# Reshaping a nanobody against a Mycolicibacterium RNA ligase family protein

The surface covered by this nanobody, on an RNA ligase family protein from Mycolicibacterium, consisted of a helix and neighbouring loops that mixed charged and hydrophobic side chains. All structures and binding effects described here were computed, not measured.

Target sequence: MLATLGQAPHGGQFAVEVKFDGQRGMLTVDPRVRVTSRNGADITETFPELSAVAAAVGGRRMILDGEIVAVDEHGRPSFRRLQRRWPQQRRPSGQLVREVPTRYLAFDVVNIDGEDITHWPYRERRELMDTLMVVKRSPALTVPRHWTDVAPADMLAICADQHHEGIVCKRLDSPYRSGRSLGLDQMPSARDNRGGGRGGVRRPSR

Starting nanobody: QVQLVESGGGLVQAGGSLRLSCAASGSISSFNASGWYRQAPGKQRELVAAILRSGSILYADSVKGRFTLSRDNAKNTVYLQMNSLKPEDTAVYYCNVGAGSDYWGQGTQVTVSS

Co-folded model of the target and the binder:
Amino acid sequence: MLATLGQAPHGGQFAVEVKFDGQRGMLTVDPRVRVTSRNGADITETFPELSAVAAAVGGRRMILDGEIVAVDEHGRPSFRRLQRRWPQQRRPSGQLVREVPTRYLAFDVVNIDGEDITHWPYRERRELMDTLMVVKRSPALTVPRHWTDVAPADMLAICADQHHEGIVCKRLDSPYRSGRSLGLDQMPSARDNRGGGRGGVRRPSR
Amino acid sequence: QVQLVESGGGLVQAGGSLRLSCAASGSISSFNASGWYRQAPGKQRELVAAILRSGSILYADSVKGRFTLSRDNAKNTVYLQMNSLKPEDTAVYYCNVGAGSDYWGQGTQVTVSS
Repeated sequence: MLATLGQAPHGGQFAVEVKFDGQRGMLTVDPRVRVTSRNGADITETFPELSAVAAAVGGRRMILDGEIVAVDEHGRPSFRRLQRRWPQQRRPSGQLVREVPTRYLAFDVVNIDGEDITHWPYRERRELMDTLMVVKRSPALTVPRHWTDVAPADMLAICADQHHEGIVCKRLDSPYRSGRSLGLDQMPSARDNRGGGRGGVRRPSR
Repeated sequence: QVQLVESGGGLVQAGGSLRLSCAASGSISSFNASGWYRQAPGKQRELVAAILRSGSILYADSVKGRFTLSRDNAKNTVYLQMNSLKPEDTAVYYCNVGAGSDYWGQGTQVTVSS
């Protein structure tokens, strides 16, 4: 990722999310957890600890979009640690799972109770997710904070100071798009230009 | 900041009804998601019913068909009509505004006797 920043969005209403360095994955609860990569591969067995997400959402049927991350002993995402869980171990040993636990950072929801909600505006999809996941922290699931009251440039400065990869800006009225998102602008932090070397820092999404 | 006042809890026999109210005051926007959560002794707090900014309503499976959520935006108030109450509905009921934000009420006890 380059340290050079893209243009922040102008006008309109938008949210800012922290961009995390991990593996993108769709997580389905129905009623068990299934995880698929961006390319459609079933990677459920690679991350068996993510089965706990079903309990965290009370067994409710849903499809989440998010990022699989590995955290260090201070709770910070580390792509280098994630690489120990990836590539291609079909099912990791229990020891490896304990040494390098992963967590699902859910930043969008595209299906609830069997209903496709990709046409809902971002604001409403986000509101639904926050409403359903509010009560108790699960070690397997985090819904990162997003901000609607912070200028993107200010958030990028905070991200650089906190060594996050960068930010993602999303228009509040945008529908969900697989692989691409209308109104989605990604801005790498000035400090994040290579995986594992320097990290971008931004405040967690909500 | 934001003050939330829950009312309407109490003791009721199984099969009975209660209506909970949550009035919000202060600097909170009435356009945010709002709803009711409950916590029984020894259990985690769980969603009961919520209404999103758009008017979409969510219910926990255990209360569908028995509970009805409504909102009066002019009064900044959210109501939960609870019918056909069961002993399993016994809990402290909490109002939340802001989609799980820090704006919680202090709770109102609902006790359903057999």

Initially, the binder's first two recognition loops, CDR1 and CDR2, met the target helix around Glu127, while its framework rested against target Val134 and Val135. Each variant added replacements to the baseline, the best binder so far, and was compared with it.

## p.Leu58Ile and p.Tyr59Glu

In CDR2, Leu58 lay against target Leu128, and Tyr59 formed a backbone hydrogen bond with target Arg60. With both replacements, the complex was predicted to be more stable, and this variant became the baseline.

Both contacts survived, binder Ala99 reached target Glu127, and binder Lys64 no longer sat near the like-charged Arg60. A better local charge balance may have helped, although the isoleucine's contribution could not be separated.

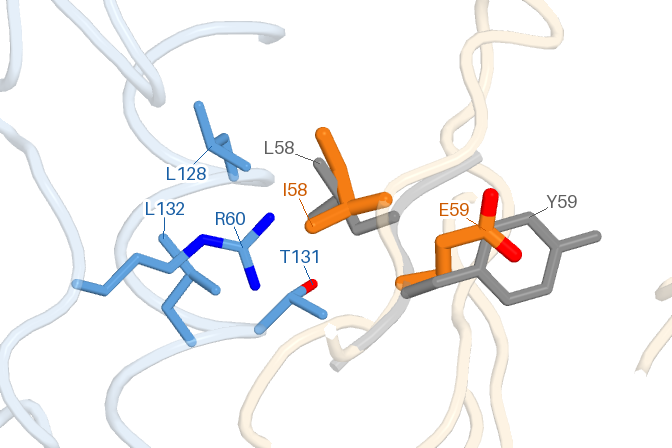
The p.Leu58Ile and p.Tyr59Glu replacements, with old side chains gray, new ones orange, and target Arg60, Leu128, Thr131 and Leu132 blue. Here and below, any dashes link polar atoms that lie close in one sampled model; only those that persist from model to model count as bonds in the text.

## p.Ser54Asn and p.Gly100Tyr

Ser54 in CDR2 only brushed target Glu124, and Gly100 in CDR3 grazed target Asp130, Thr131 and Val134. Checked in silico, the pair looked like a large downgrade.

Asn54 hydrogen-bonded to Glu124, but Tyr100 found no lasting partner and the binder shifted. A bulky ring may have fitted poorly where glycine had been.

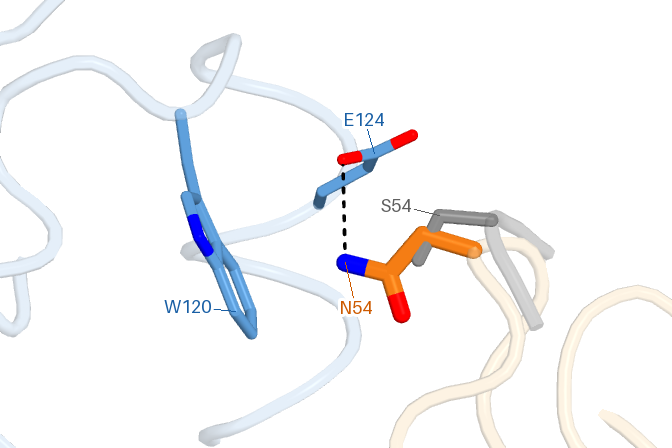
The p.Ser54Asn replacement beside target Trp120 and Glu124.

## p.Ala33Leu and p.Leu52Val

Ala33 in CDR1 held target Glu127 through packing and a backbone hydrogen bond, while Leu52 in CDR2 covered target Trp120, Glu127 and Leu128. With these replacements included, the binder was expected to fall far below the baseline.

It adopted a different pose, in which Val52 rested on Trp120 and Leu33 scarcely reached it. Enlarging one side chain while shortening the other probably spoiled the fit around Glu127.

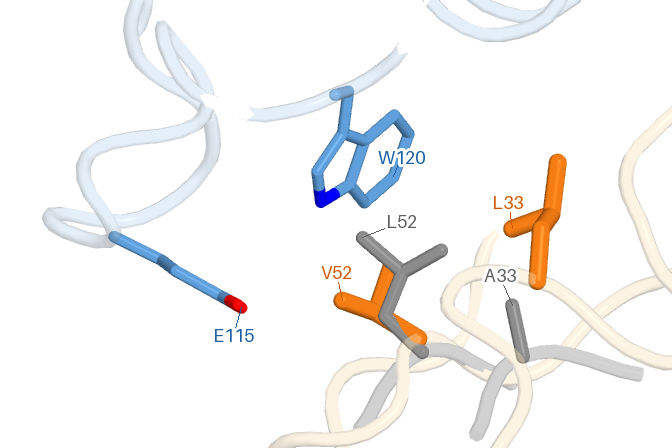
The p.Ala33Leu and p.Leu52Val replacements near target Glu115 and Trp120, with the old binder overlaid on the new pose.

## p.Asn32His and p.Ala50Ser

Asn32 in CDR1 lightly touched target Glu127, and Ala50 in CDR2 just reached target Thr131. The predicted outcome for target engagement was a large loss.

No reliable pose emerged, so contacts could not explain the result.

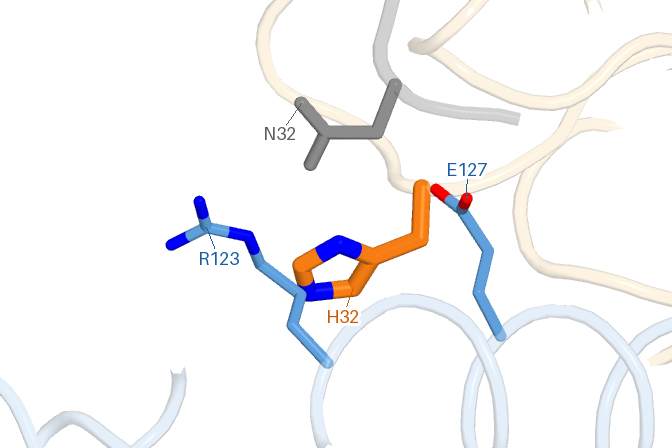
The p.Asn32His replacement near target Arg123 and Glu127, overlaid on the earlier pose.

## p.Arg53Ser and p.Ser56Arg

In CDR2, Arg53 formed a salt bridge with target Glu127 but pressed against the positive target Arg123. Ser56 skimmed target Trp120. Once the binder acquired both replacements, the modelled complex was more stable, and they were carried forward.

Ser53 kept a backbone hydrogen bond to Glu127 and added another through its side chain, while Arg56 lay against Trp120. Relief of charge repulsion, better coverage of the aromatic ring, or both could explain the gain.

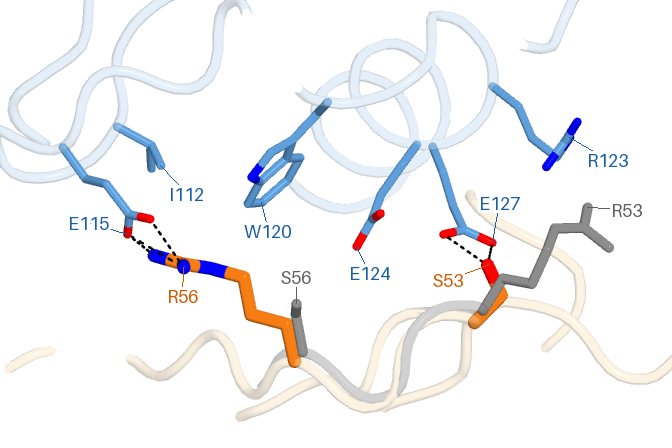
The p.Arg53Ser and p.Ser56Arg replacements among target Glu115, Trp120, Arg123 and Glu127.

## p.Asn32Asp, p.Ser53Ile and p.Ser101Arg

Binder Asn32 grazed target Glu127, Ser53 hydrogen-bonded to it, and Ser101 in CDR3 brushed target Val134. In silico, the trio looked like an upgrade, and it became the baseline.

Asp32 formed a salt bridge with target Arg123, and Arg101 formed one with target Asp130. Ile53 packed against Glu127 and retained the backbone bond. Framework contacts also moved, leaving target Val134 and reaching target Arg137. The complementary charges plausibly outweighed the cost of placing Asp32 near the negative Glu127.

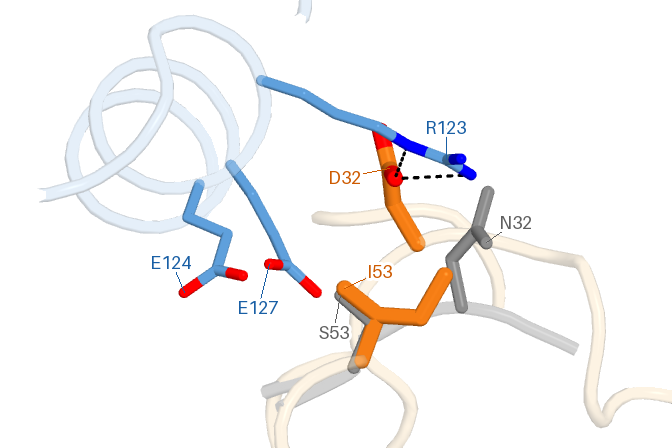
The p.Asn32Asp and p.Ser53Ile replacements beside target Arg123, Glu124 and Glu127.

## p.Ala50Asp and p.Ala99His

Binder Ala50 made marginal contact with target Thr131, and Ala99 in CDR3 sat against target Glu127. Carrying this pair, the binder was predicted to underperform the baseline by a wide margin.

It could not be placed with confidence. These sites may have lacked room for larger, polar side chains.

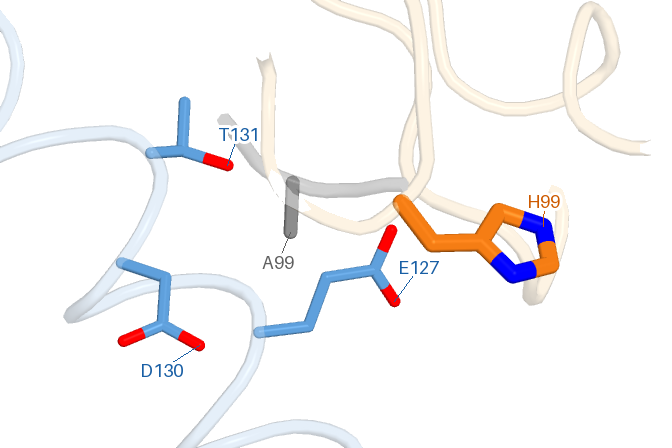
The p.Ala99His replacement near target Glu127, Asp130 and Thr131.

## p.Leu52Phe and p.Ile53Met

Binder Leu52 spanned target Trp120, Glu127 and Leu128, while Ile53 leaned on Glu127. The computed outcome for engagement was a loss.

Phe52 traded Trp120 for target Glu124, and Met53 packed against target Arg123 while keeping the backbone bond. Binder Ala33 and Ala99 both lost their packing against Glu127, suggesting that the new shapes disturbed a close fit.

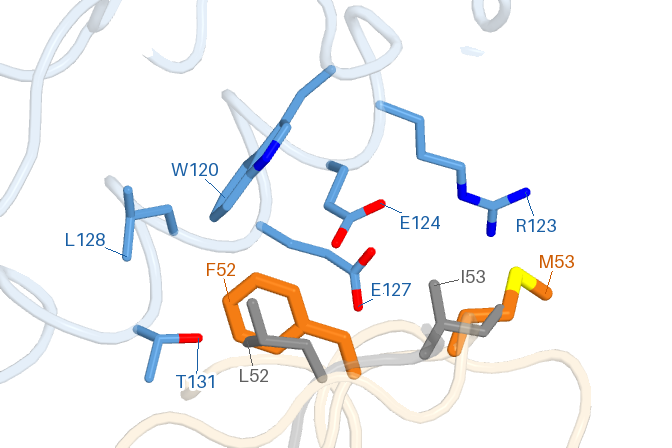
The p.Leu52Phe and p.Ile53Met replacements among target Trp120, Arg123, Glu124, Glu127 and Leu128.

## p.Ala50Leu and p.Leu52Ile

Binder Ala50 lay at the edge of target Thr131, and Leu52 occupied the target patch formed by Trp120, Glu127 and Leu128. Given both replacements, the complex was predicted to be far less stable.

No dependable pose was found. Crowding at position 50 or altered branching at position 52 may have been responsible, since both sites stayed hydrophobic.

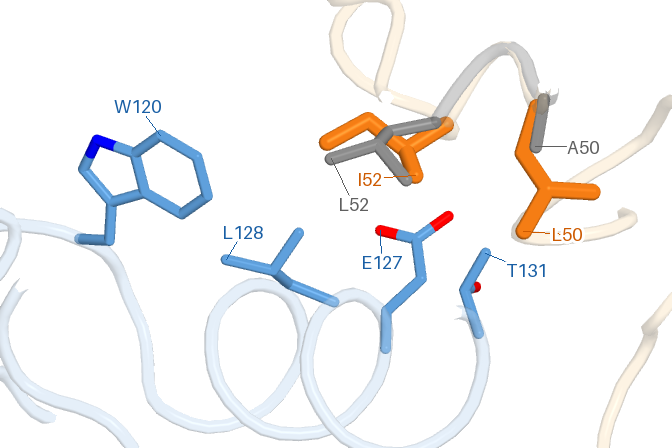
The p.Ala50Leu and p.Leu52Ile replacements near target Trp120, Glu127, Leu128 and Thr131, overlaid on the earlier pose.

## p.Ser30Val, p.Ile53Val and p.Arg56Lys

Ser30 in CDR1 made a backbone hydrogen bond to target Arg123, and Ile53 held target Glu127. Arg56 lay on target Trp120 and, in this baseline, formed a salt bridge with target Glu115. Checked computationally, the variant looked like a severe downgrade.

Val53 preserved its contacts, but Val30 disengaged and Lys56 kept only Trp120. Binder Asp32 also lost its bridge to Arg123. The missing polar links probably contributed to the drop.

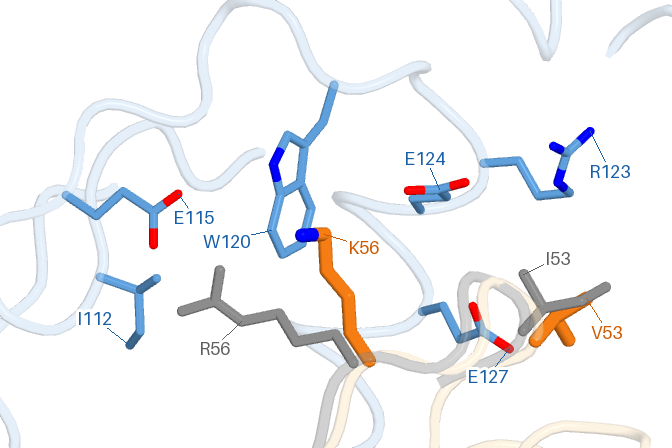
The p.Ile53Val and p.Arg56Lys replacements among target Glu115, Trp120, Arg123 and Glu127.

## p.Ile58Leu and p.Ala99Glu

Binder Ile58 nestled against target Leu128 and Leu132, and Ala99 against target Glu127. With these replacements, the binder was expected to trail far behind the baseline.

Leu58 added target Thr131 to its contacts, and Glu99 bridged to target Arg123. However, binder positions 32 and 99 both stopped packing against Glu127. A new salt bridge apparently did not compensate, perhaps because glutamate suited this acidic neighbourhood poorly.

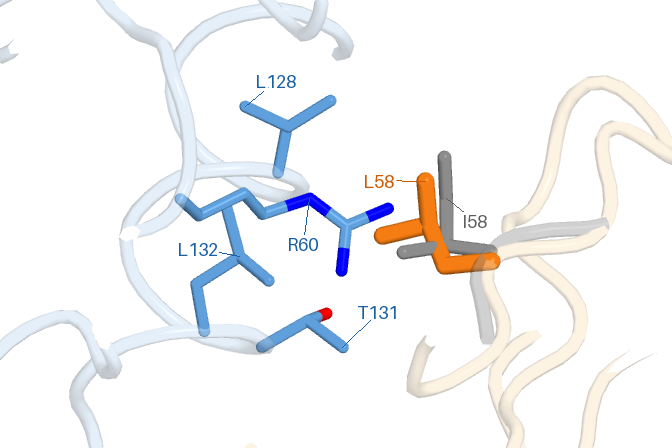
The p.Ile58Leu replacement beside target Arg60, Leu128, Thr131 and Leu132.

## p.Phe31Tyr and p.Ile58His

Phe31 in CDR1 hardly reached target Arg123, while binder Ile58 covered target Leu128 and Leu132. The modelled effect on engagement was a large loss.

Tyr31 made no stable contact. His58 hydrogen-bonded to target Arg60 and Asp113 but left Leu132, the pose shifted, and binder Asp32 lost its salt bridge. The polar ring may have drawn the binder out of position.

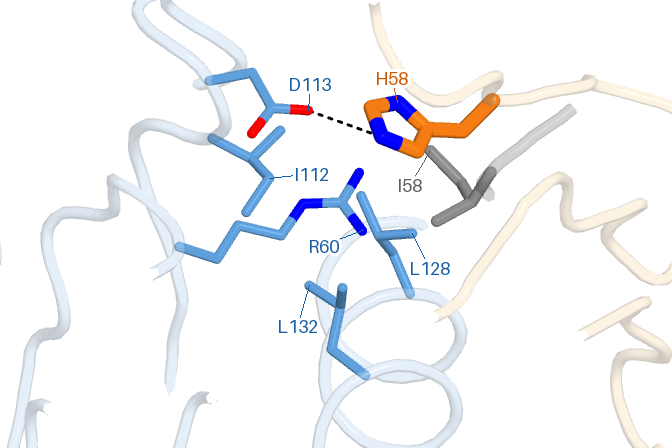
The p.Ile58His replacement among target Arg60, Ile112, Asp113, Leu128 and Leu132.

## p.Arg56Lys and p.Arg101Ser

Binder Arg56 and Arg101 paired with target Glu115 and Asp130, respectively. With both replaced, the complex was predicted to be less stable.

Lys56 still rested on target Trp120 and Ser101 grazed target Val134, but both salt bridges disappeared, which likely explained the decline. Again, lysine's positive charge did not reproduce arginine's contact with Glu115.

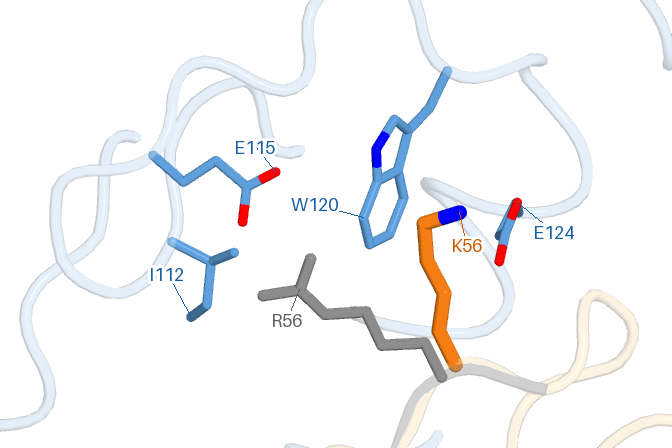
The p.Arg56Lys replacement near target Ile112, Glu115, Trp120 and Glu124.

## p.Asp32Tyr, p.Ala33Pro and p.Leu52Ile

Binder Asp32 bridged to target Arg123, Ala33 hydrogen-bonded to target Glu127, and Leu52 touched target Trp120, Glu127 and Leu128. The in silico check indicated a downgrade.

Tyr32 lost the bridge and Ile52 lost Leu128. Pro33 still touched Glu127 but, having no amide hydrogen, could not donate the backbone bond. Any of these losses could have mattered.

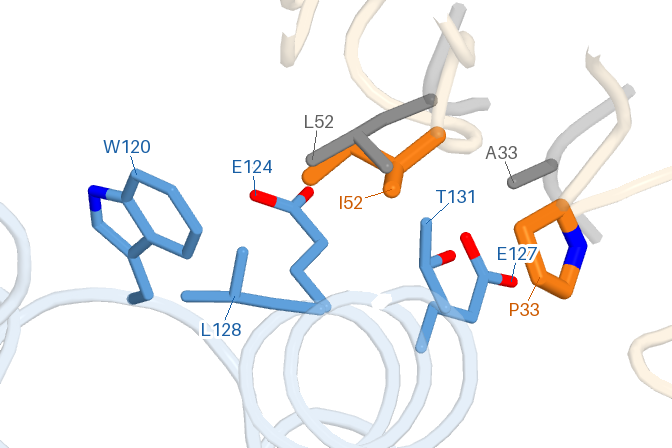
The p.Ala33Pro and p.Leu52Ile replacements near target Trp120, Glu127 and Leu128.

## p.Asp32Thr and p.Ala99Pro

Binder Asp32 paired with target Arg123 and, like Ala99, lay against target Glu127. As long as both replacements were included, the binder was predicted to underperform the baseline.

Neither new residue held a steady contact, and binder Arg101 lost its bridge to target Asp130, possibly because proline reshaped CDR3.

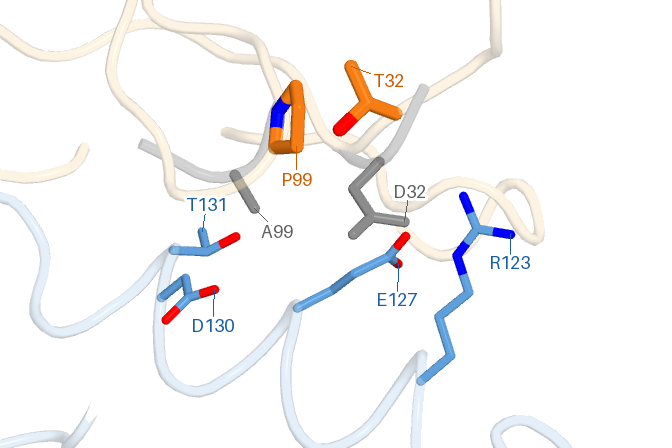
The p.Asp32Thr and p.Ala99Pro replacements beside target Arg123, Glu127, Asp130 and Thr131.

## The resulting nanobody

The best design carried p.Asn32Asp, p.Arg53Ile, p.Ser56Arg, p.Leu58Ile, p.Tyr59Glu and p.Ser101Arg. It was predicted to bind far better than the starting nanobody, with a confidently modelled interface.

Final sequence: QVQLVESGGGLVQAGGSLRLSCAASGSISSFDASGWYRQAPGKQRELVAAILISGRIIEADSVKGRFTLSRDNAKNTVYLQMNSLKPEDTAVYYCNVGAGRDYWGQGTQVTVSS

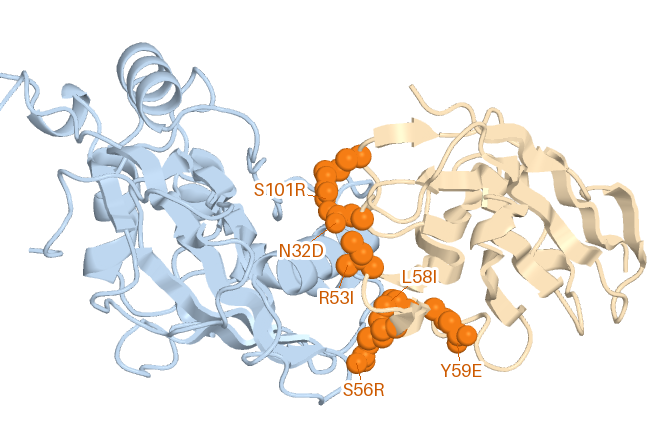
The whole final complex, with the target pale blue, the binder pale orange and side chains differing from the start as orange spheres.

## What the predictions favored

Replacements always came in groups, so preferences at single positions remained inferences. The predictions favored a close fit around target Glu127, with backbone hydrogen bonds from binder Ala33 and Ile53 and a small Ala99 alongside. Aliphatic binder residues covered the adjoining patch: Leu52 on target Trp120 and Leu128, and Ile58 on target Leu128 and Leu132. Framework Tyr37, Gln44, Leu47 and Trp104 extended the interface over target Thr131, Val135 and Arg137.

Around this core, complementary charges were favored: binder Asp32, Arg56 and Arg101 opposite target Arg123, Glu115 and Asp130, respectively, with binder Glu59 near target Arg60 and an uncharged residue at binder position 53.

The predictions argued against replacing binder Ala33, Ala50, Leu52 or Ala99, and against lysine at position 56 or histidine at position 58. Extra hydrogen bonds brought no predicted benefit when the binder shifted out of its pose.